# Reshaping a nanobody against an acyl carrier protein

The target was an acyl carrier protein from Actinomycetes, one of the small proteins that ferry growing acyl chains between enzymes. The site was a mostly helical surface where hydrophobic side chains sit among acidic ones.

Target sequence: MAYSEKEILDGLAEIIDEIAGVPAAEVTPEKSFVDDLDIDSLSMVEIAVAAQDKFGVEIPDDQLKDLKTVQDVINYIQK

Starting nanobody: DVQLVESGGGLVQPGGSLRLSCAASESISSFLVMAWYRQGPGEQRELVAVITNRGRIFYADSVKGRFTISRDNAKNMVYLLMSNLRPEDTAVYYCNRGRKSPWGQGTQVTVSS

Co-folded model of the target and the binder:
Amino acid sequence: MAYSEKEILDGLAEIIDEIAGVPAAEVTPEKSFVDDLDIDSLSMVEIAVAAQDKFGVEIPDDQLKDLKTVQDVINYIQK
Amino acid sequence: DVQLVESGGGLVQPGGSLRLSCAASESISSFLVMAWYRQGPGEQRELVAVITNRGRIFYADSVKGRFTISRDNAKNMVYLLMSNLRPEDTAVYYCNRGRKSPWGQGTQVTVSS
């Protein structure tokens, strides 16, 4: 069974809080990592690595650039 | 908070090897990630390698095949084994657990003939 959207959102919120210090409650699907959450490129790499580890997915570096919002990552993990 | 102390830097010739160490003041077993960064003269700090608590690893393209990150949870240590060093690898190297911990003093690596 694949992860639900809520499971992915909750896990990403925990990861983002630990790595970037953004409170989990601020992490909602429509938020942009850069524009809304002020997450820099170094933190994005660390978040992506942790997400791949937690959800058992692969996110190639060239595709990571296309993931602008939390929803984009949720959609990617669910495919 | 966790204190991280980098060591193992030095002066080496091109093609040489060094192993950097990162000693943590607390258990690292629950940290989601540990990472090595570097900052060369006049440059911005860049990510070198990441290792997760489950052992997933990422390397920057500039160091792939030459550097190896590892962790030893029993000793609260993270390592960066650097091989086939180049002048471009000259930098102060830092370890961290993402952005939450303060940066340490780093350890200088200088690759010069």

Numbering is sequential along each chain, not an antibody scheme. All structures and binding outcomes here were computed, not measured. In each round, a script changed the best design so far, called the baseline.

## Round 1: F31Y

The binder's Phe31, in CDR1, only grazed target Glu18. With F31Y, predicted recognition of the target equalled the baseline's. Tyrosine stayed just as peripheral, so its hydroxyl probably had little to do. Phe31 was kept.

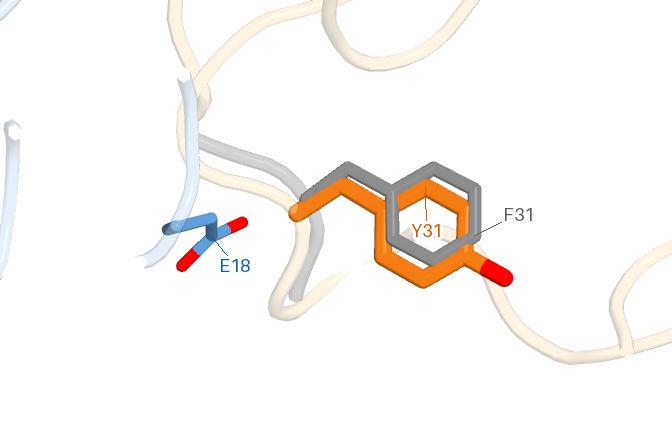
F31Y beside target Glu18, with the old side chain gray, the new one orange and target residues blue. These views use one predicted model apiece and draw its polar contacts as dashes; only those that persist from model to model count as bonds in the text.

## Round 2: R99A

In CDR3, Arg99 made a salt bridge with target Asp40 and a backbone-to-backbone hydrogen bond with target Ile19. With R99A, the binder was predicted to hold on just as tightly. Alanine traded those contacts for a backbone hydrogen bond to target Glu46, which may have compensated. Arg99 stayed.

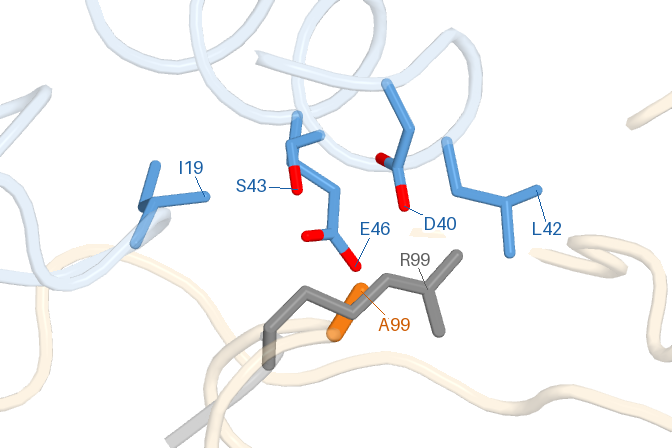
R99A with target Ile19, Asp40 and Glu46.

## Round 3: V50N+R56K

In CDR2, Val50 rested on target Val49, while Arg56 lay against target Val49, Gln52 and Asp53 and paired with Glu58. The V50N+R56K variant showed poorer predicted binding and was dropped. The new residues kept the same partners, so contacts don't explain this. Polar asparagine may suit Val49 poorly, but neither change was tested alone.

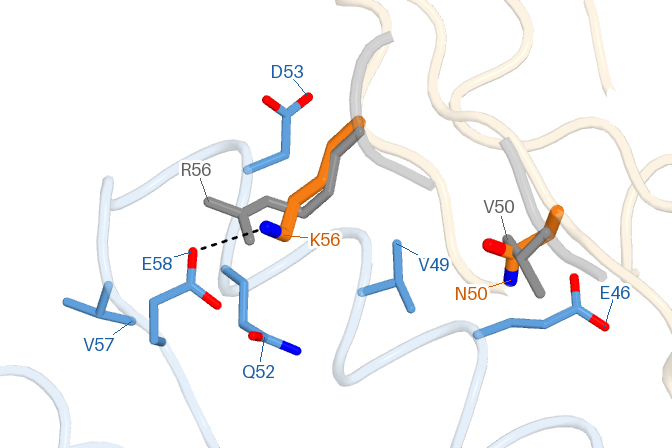
V50N+R56K with target Val49, Gln52, Asp53 and Glu58.

## Round 4: R97G

Arg97 in CDR3 formed a salt bridge with target Glu18. The modelled interaction suffered with R97G, and the baseline stood. Glycine merely brushed target Glu46. The lost charge pair apparently outweighed new contacts from binder Arg54 and Phe58 to target Asp53 and Asp61, respectively.

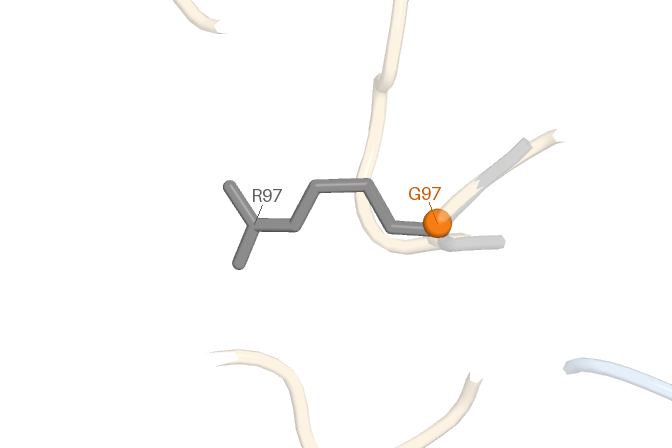
R97G, with the old binder overlaid on the new pose and no target residue near enough to draw.

## Round 5: G98Y

CDR3's Gly98 lightly touched target Ile19 and Glu46. G98Y lowered predicted affinity and was discarded. Tyrosine pressed against target Glu18 and Ile19, so added contact was not enough. The loop may need glycine's flexibility or small size.

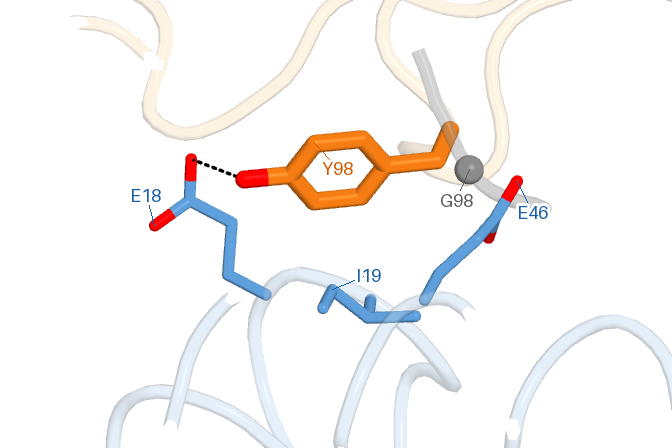
G98Y with target Glu18, Ile19 and Glu46.

## Round 6: F58I

Phe58 in CDR2 covered target Val45 and Val49. In the F58I variant, computed recognition was poorer, so Phe58 stayed. Isoleucine reached only Val49, which binder Arg56 no longer touched. A side chain branching close to the backbone may fit awkwardly here.

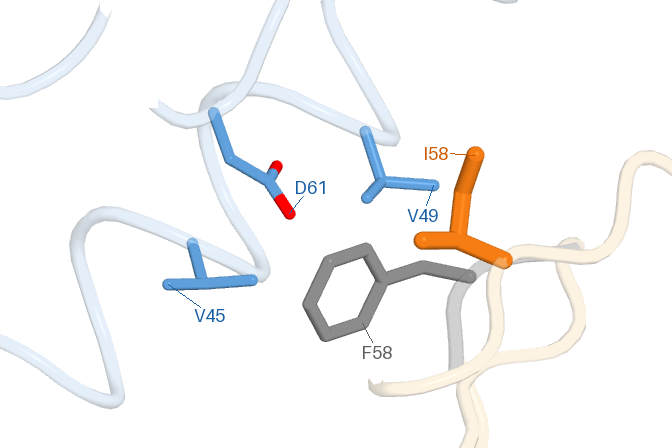
F58I with target Val45, Val49 and Asp61.

## Round 7: R97V

This change put valine in place of binder Arg97, the partner of target Glu18. With R97V, the binder was expected to bind less tightly, and the change was dropped. Valine skimmed target Glu46, the pose shifted, and CDR1 lost its packing against target Ile15, Glu18 and Ile19. Together with R97G, this suggested that the salt bridge helps seat the binder.

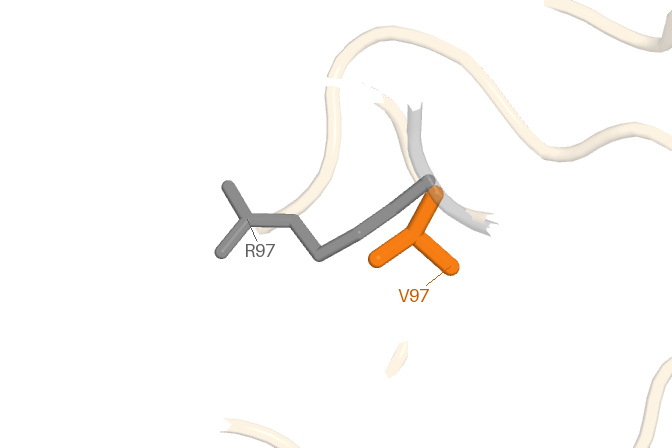
R97V, with the old binder overlaid on the new pose and no target residue near enough to draw.

## Round 8: F58Q

Glutamine replaced binder Phe58, the ring over target Val45 and Val49. The F58Q variant showed essentially unchanged predicted binding, and the baseline stood. Glutamine touched only Val49, while binder Tyr37 gained packing against target Glu46. Losing Val45 therefore seems insufficient to explain the isoleucine result; shape may matter more.

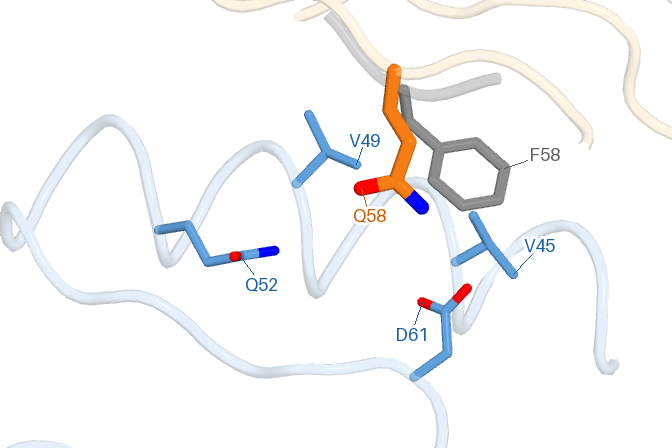
F58Q with target Val45, Val49, Gln52 and Asp61.

## Round 9: T52Q

CDR2's Thr52 nestled against target Val49 and Asp53, hydrogen-bonding to the latter. The modelled interaction suffered badly with T52Q, which was rejected. Glutamine lay against target Val45 and Val49 without that bond. Binder Leu32 and Arg56 lost contacts, although binder Arg54 gained a salt bridge to Asp53. The longer side chain probably could not fit threonine's niche.

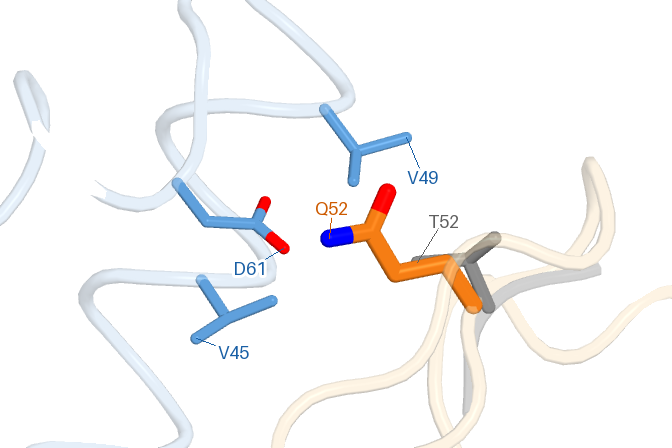
T52Q with target Val45, Val49 and Asp61, the old binder overlaid on the new pose.

## Round 10: R54G

Arg54 in CDR2 leaned on target Asp53. R54G raised predicted affinity and became the baseline. Glycine hydrogen-bonded to Asp53 through its backbone, perhaps because removing the side chain let the loop settle against the carboxylate.

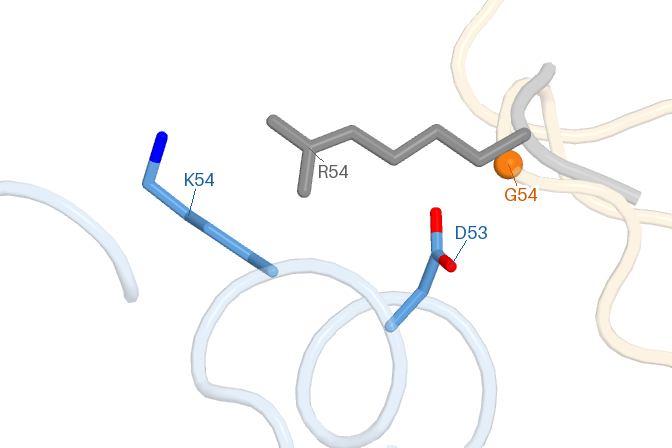
R54G with target Asp53 and Lys54.

## Round 11: L32H+T52F

CDR1's Leu32 contacted target Ile15 and Glu18, with a backbone hydrogen bond to Glu18, while binder Thr52 held target Val49 and Asp53. With L32H+T52F, the binder was predicted to bind far less tightly, and the pair was dropped. No reliable pose emerged, so the new contacts were unknown, and neither change could be singled out.

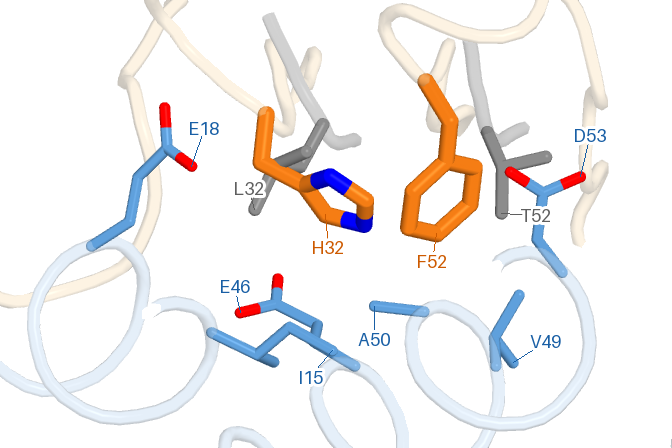
L32H+T52F with target Ile15, Glu18, Val49 and Asp53.

## Round 12: R56I+F58Y

Binder Arg56 spanned target Val49, Gln52 and Asp53 and bridged to Glu58; binder Phe58 covered target Val45 and Val49. The R56I+F58Y variant showed better predicted binding and became the baseline.

Isoleucine kept the packing without the salt bridge. Tyrosine kept the valines and added contact and a hydrogen bond with target Asp61, while binder Leu32 lost its backbone bond. The hydroxyl, the compact hydrophobic side chain or both may have helped.

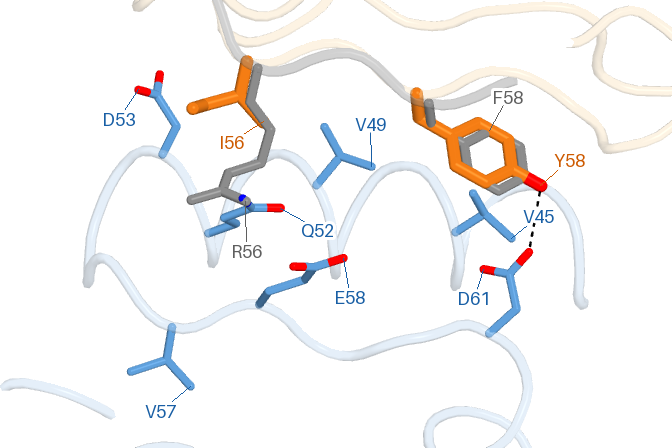
R56I+F58Y with target Val45, Val49, Gln52, Asp53, Glu58 and Asp61.

## Round 13: N53G+I56E

In CDR2, Asn53 grazed target Asp53, and Ile56 rested on target Val49, Gln52 and Asp53. In the N53G+I56E variant, computed recognition was far poorer, so neither change was kept. Glycine remained marginal. Glutamate retained the packing and hydrogen-bonded to Gln52, but binder Tyr58 lost target Asp61. Repulsion from this acidic surface is plausible, though a loop loosened by glycine could also have contributed.

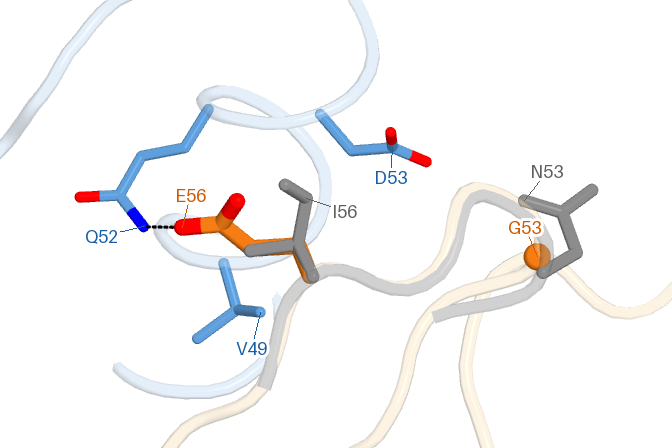
N53G+I56E with target Val49, Gln52 and Asp53.

## Round 14: N53R

Binder Asn53, scarcely in contact with target Asp53, became arginine. The modelled interaction was largely unaffected, and Asn53 stayed. Arginine also only grazed Asp53, suggesting that its charge was poorly placed to help. Binder Lys100 lost its contacts with target Asp17 and Glu18 at no evident net cost.

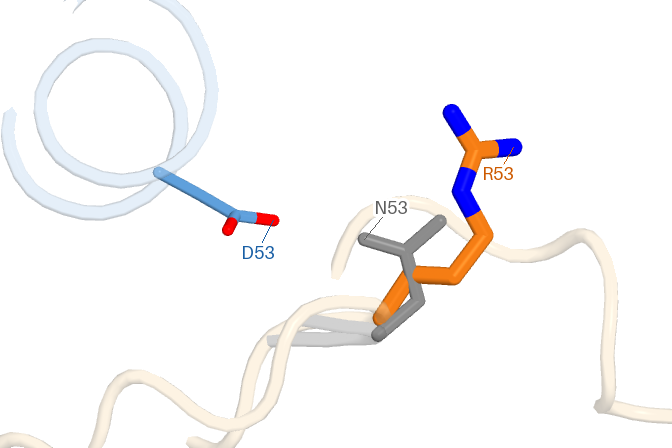
N53R beside target Asp53.

## Round 15: T52N

Asparagine replaced binder Thr52, which touched target Val49 and hydrogen-bonded to target Asp53. T52N sharply lowered predicted affinity and was discarded. Asparagine still touched both but bonded to Val49's backbone instead, and binder Gly54 and Tyr58 lost their hydrogen bonds. Threonine's exact geometry seemed to organize the loop.

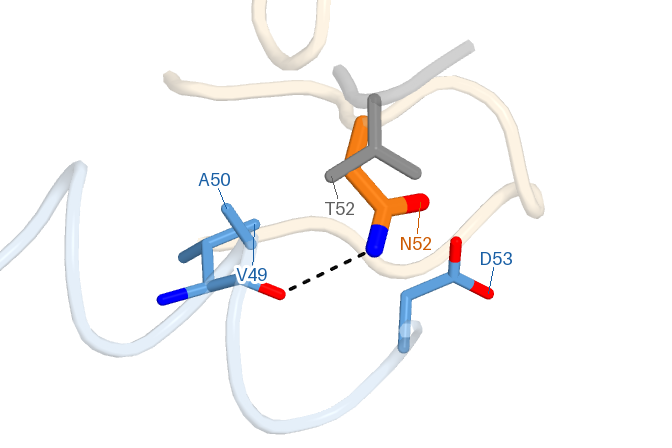
T52N with target Val49, Ala50 and Asp53.

## Round 16: V33K+Y58I

CDR1's Val33 sat against target Ile19, while binder Tyr58 engaged target Val45, Val49 and Asp61. With V33K+Y58I, predicted recognition fell far below the baseline, which stood. Lysine kept Ile19 and formed a salt bridge with target Glu46, but isoleucine retained only Val49. Binder Val50 lost its packing and binder Thr52 its hydrogen bond. Round 6 makes isoleucine a suspect, although lysine's share is unknown.

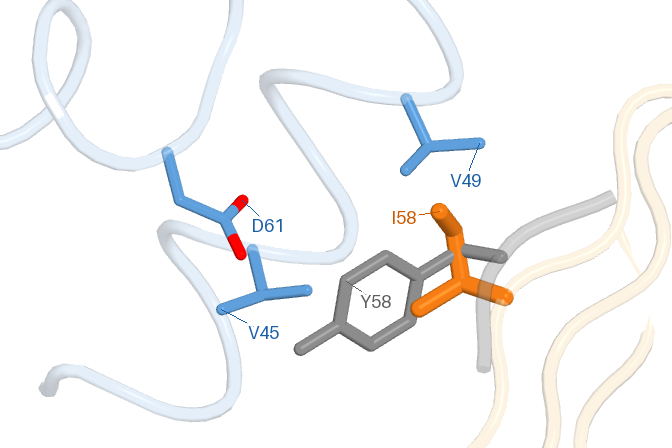
Y58I with target Val45, Val49 and Asp61.

## Round 17: V33I

Binder Val33, against target Ile19, grew by one carbon. With V33I, the binder was predicted to bind more tightly, and this became the baseline. Isoleucine reached target Glu46 as well as Ile19, and framework Leu47 gained contact with target Leu42. The extra bulk probably filled spare room.

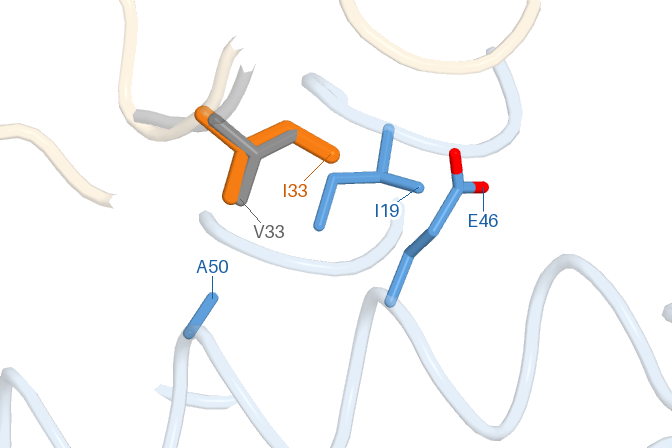
V33I with target Ile19, Glu46 and Ala50.

## The final design: V33I+R54G+R56I+F58Y

The best design was predicted to bind far better than the starting nanobody, with a confidently modelled interface.

Final sequence: DVQLVESGGGLVQPGGSLRLSCAASESISSFLIMAWYRQGPGEQRELVAVITNGGIIYYADSVKGRFTISRDNAKNMVYLLMSNLRPEDTAVYYCNRGRKSPWGQGTQVTVSS

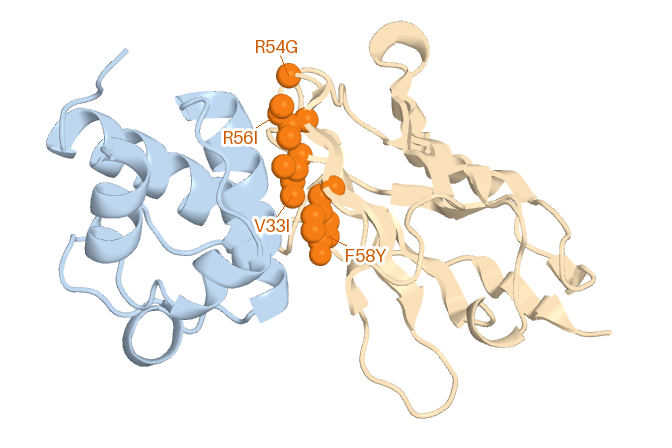
The final complex, with the target pale blue, the binder pale orange and the changed side chains as orange spheres.

## What this target wants

The predictions favor hydrophobic cover with well-placed polar contacts. On the binder, Leu32 and Ile33 covered target Ile15 and Ile19, while framework Tyr37 and Leu47 met target Leu42 and Glu46. In CDR3, they favor Arg97 paired with target Glu18, and glycine at 98.

In CDR2, they favor Val50 against target Val49, with small Thr52 and the Gly54 backbone hydrogen-bonding to target Asp53. Hydrophobic Ile56 and aromatic Tyr58 were favored as a pair. Binder positions 31, 53 and 99 tolerated the changes tried.

The predictions argue against enlarging binder Thr52 or Gly98, removing Arg97, or placing isoleucine at 58. Acid at 56 also looks risky, as do Asn50, His32 and Lys33, though each appeared only alongside another change. Even on this acidic surface, the placement of a positive charge seemed to matter more than its presence.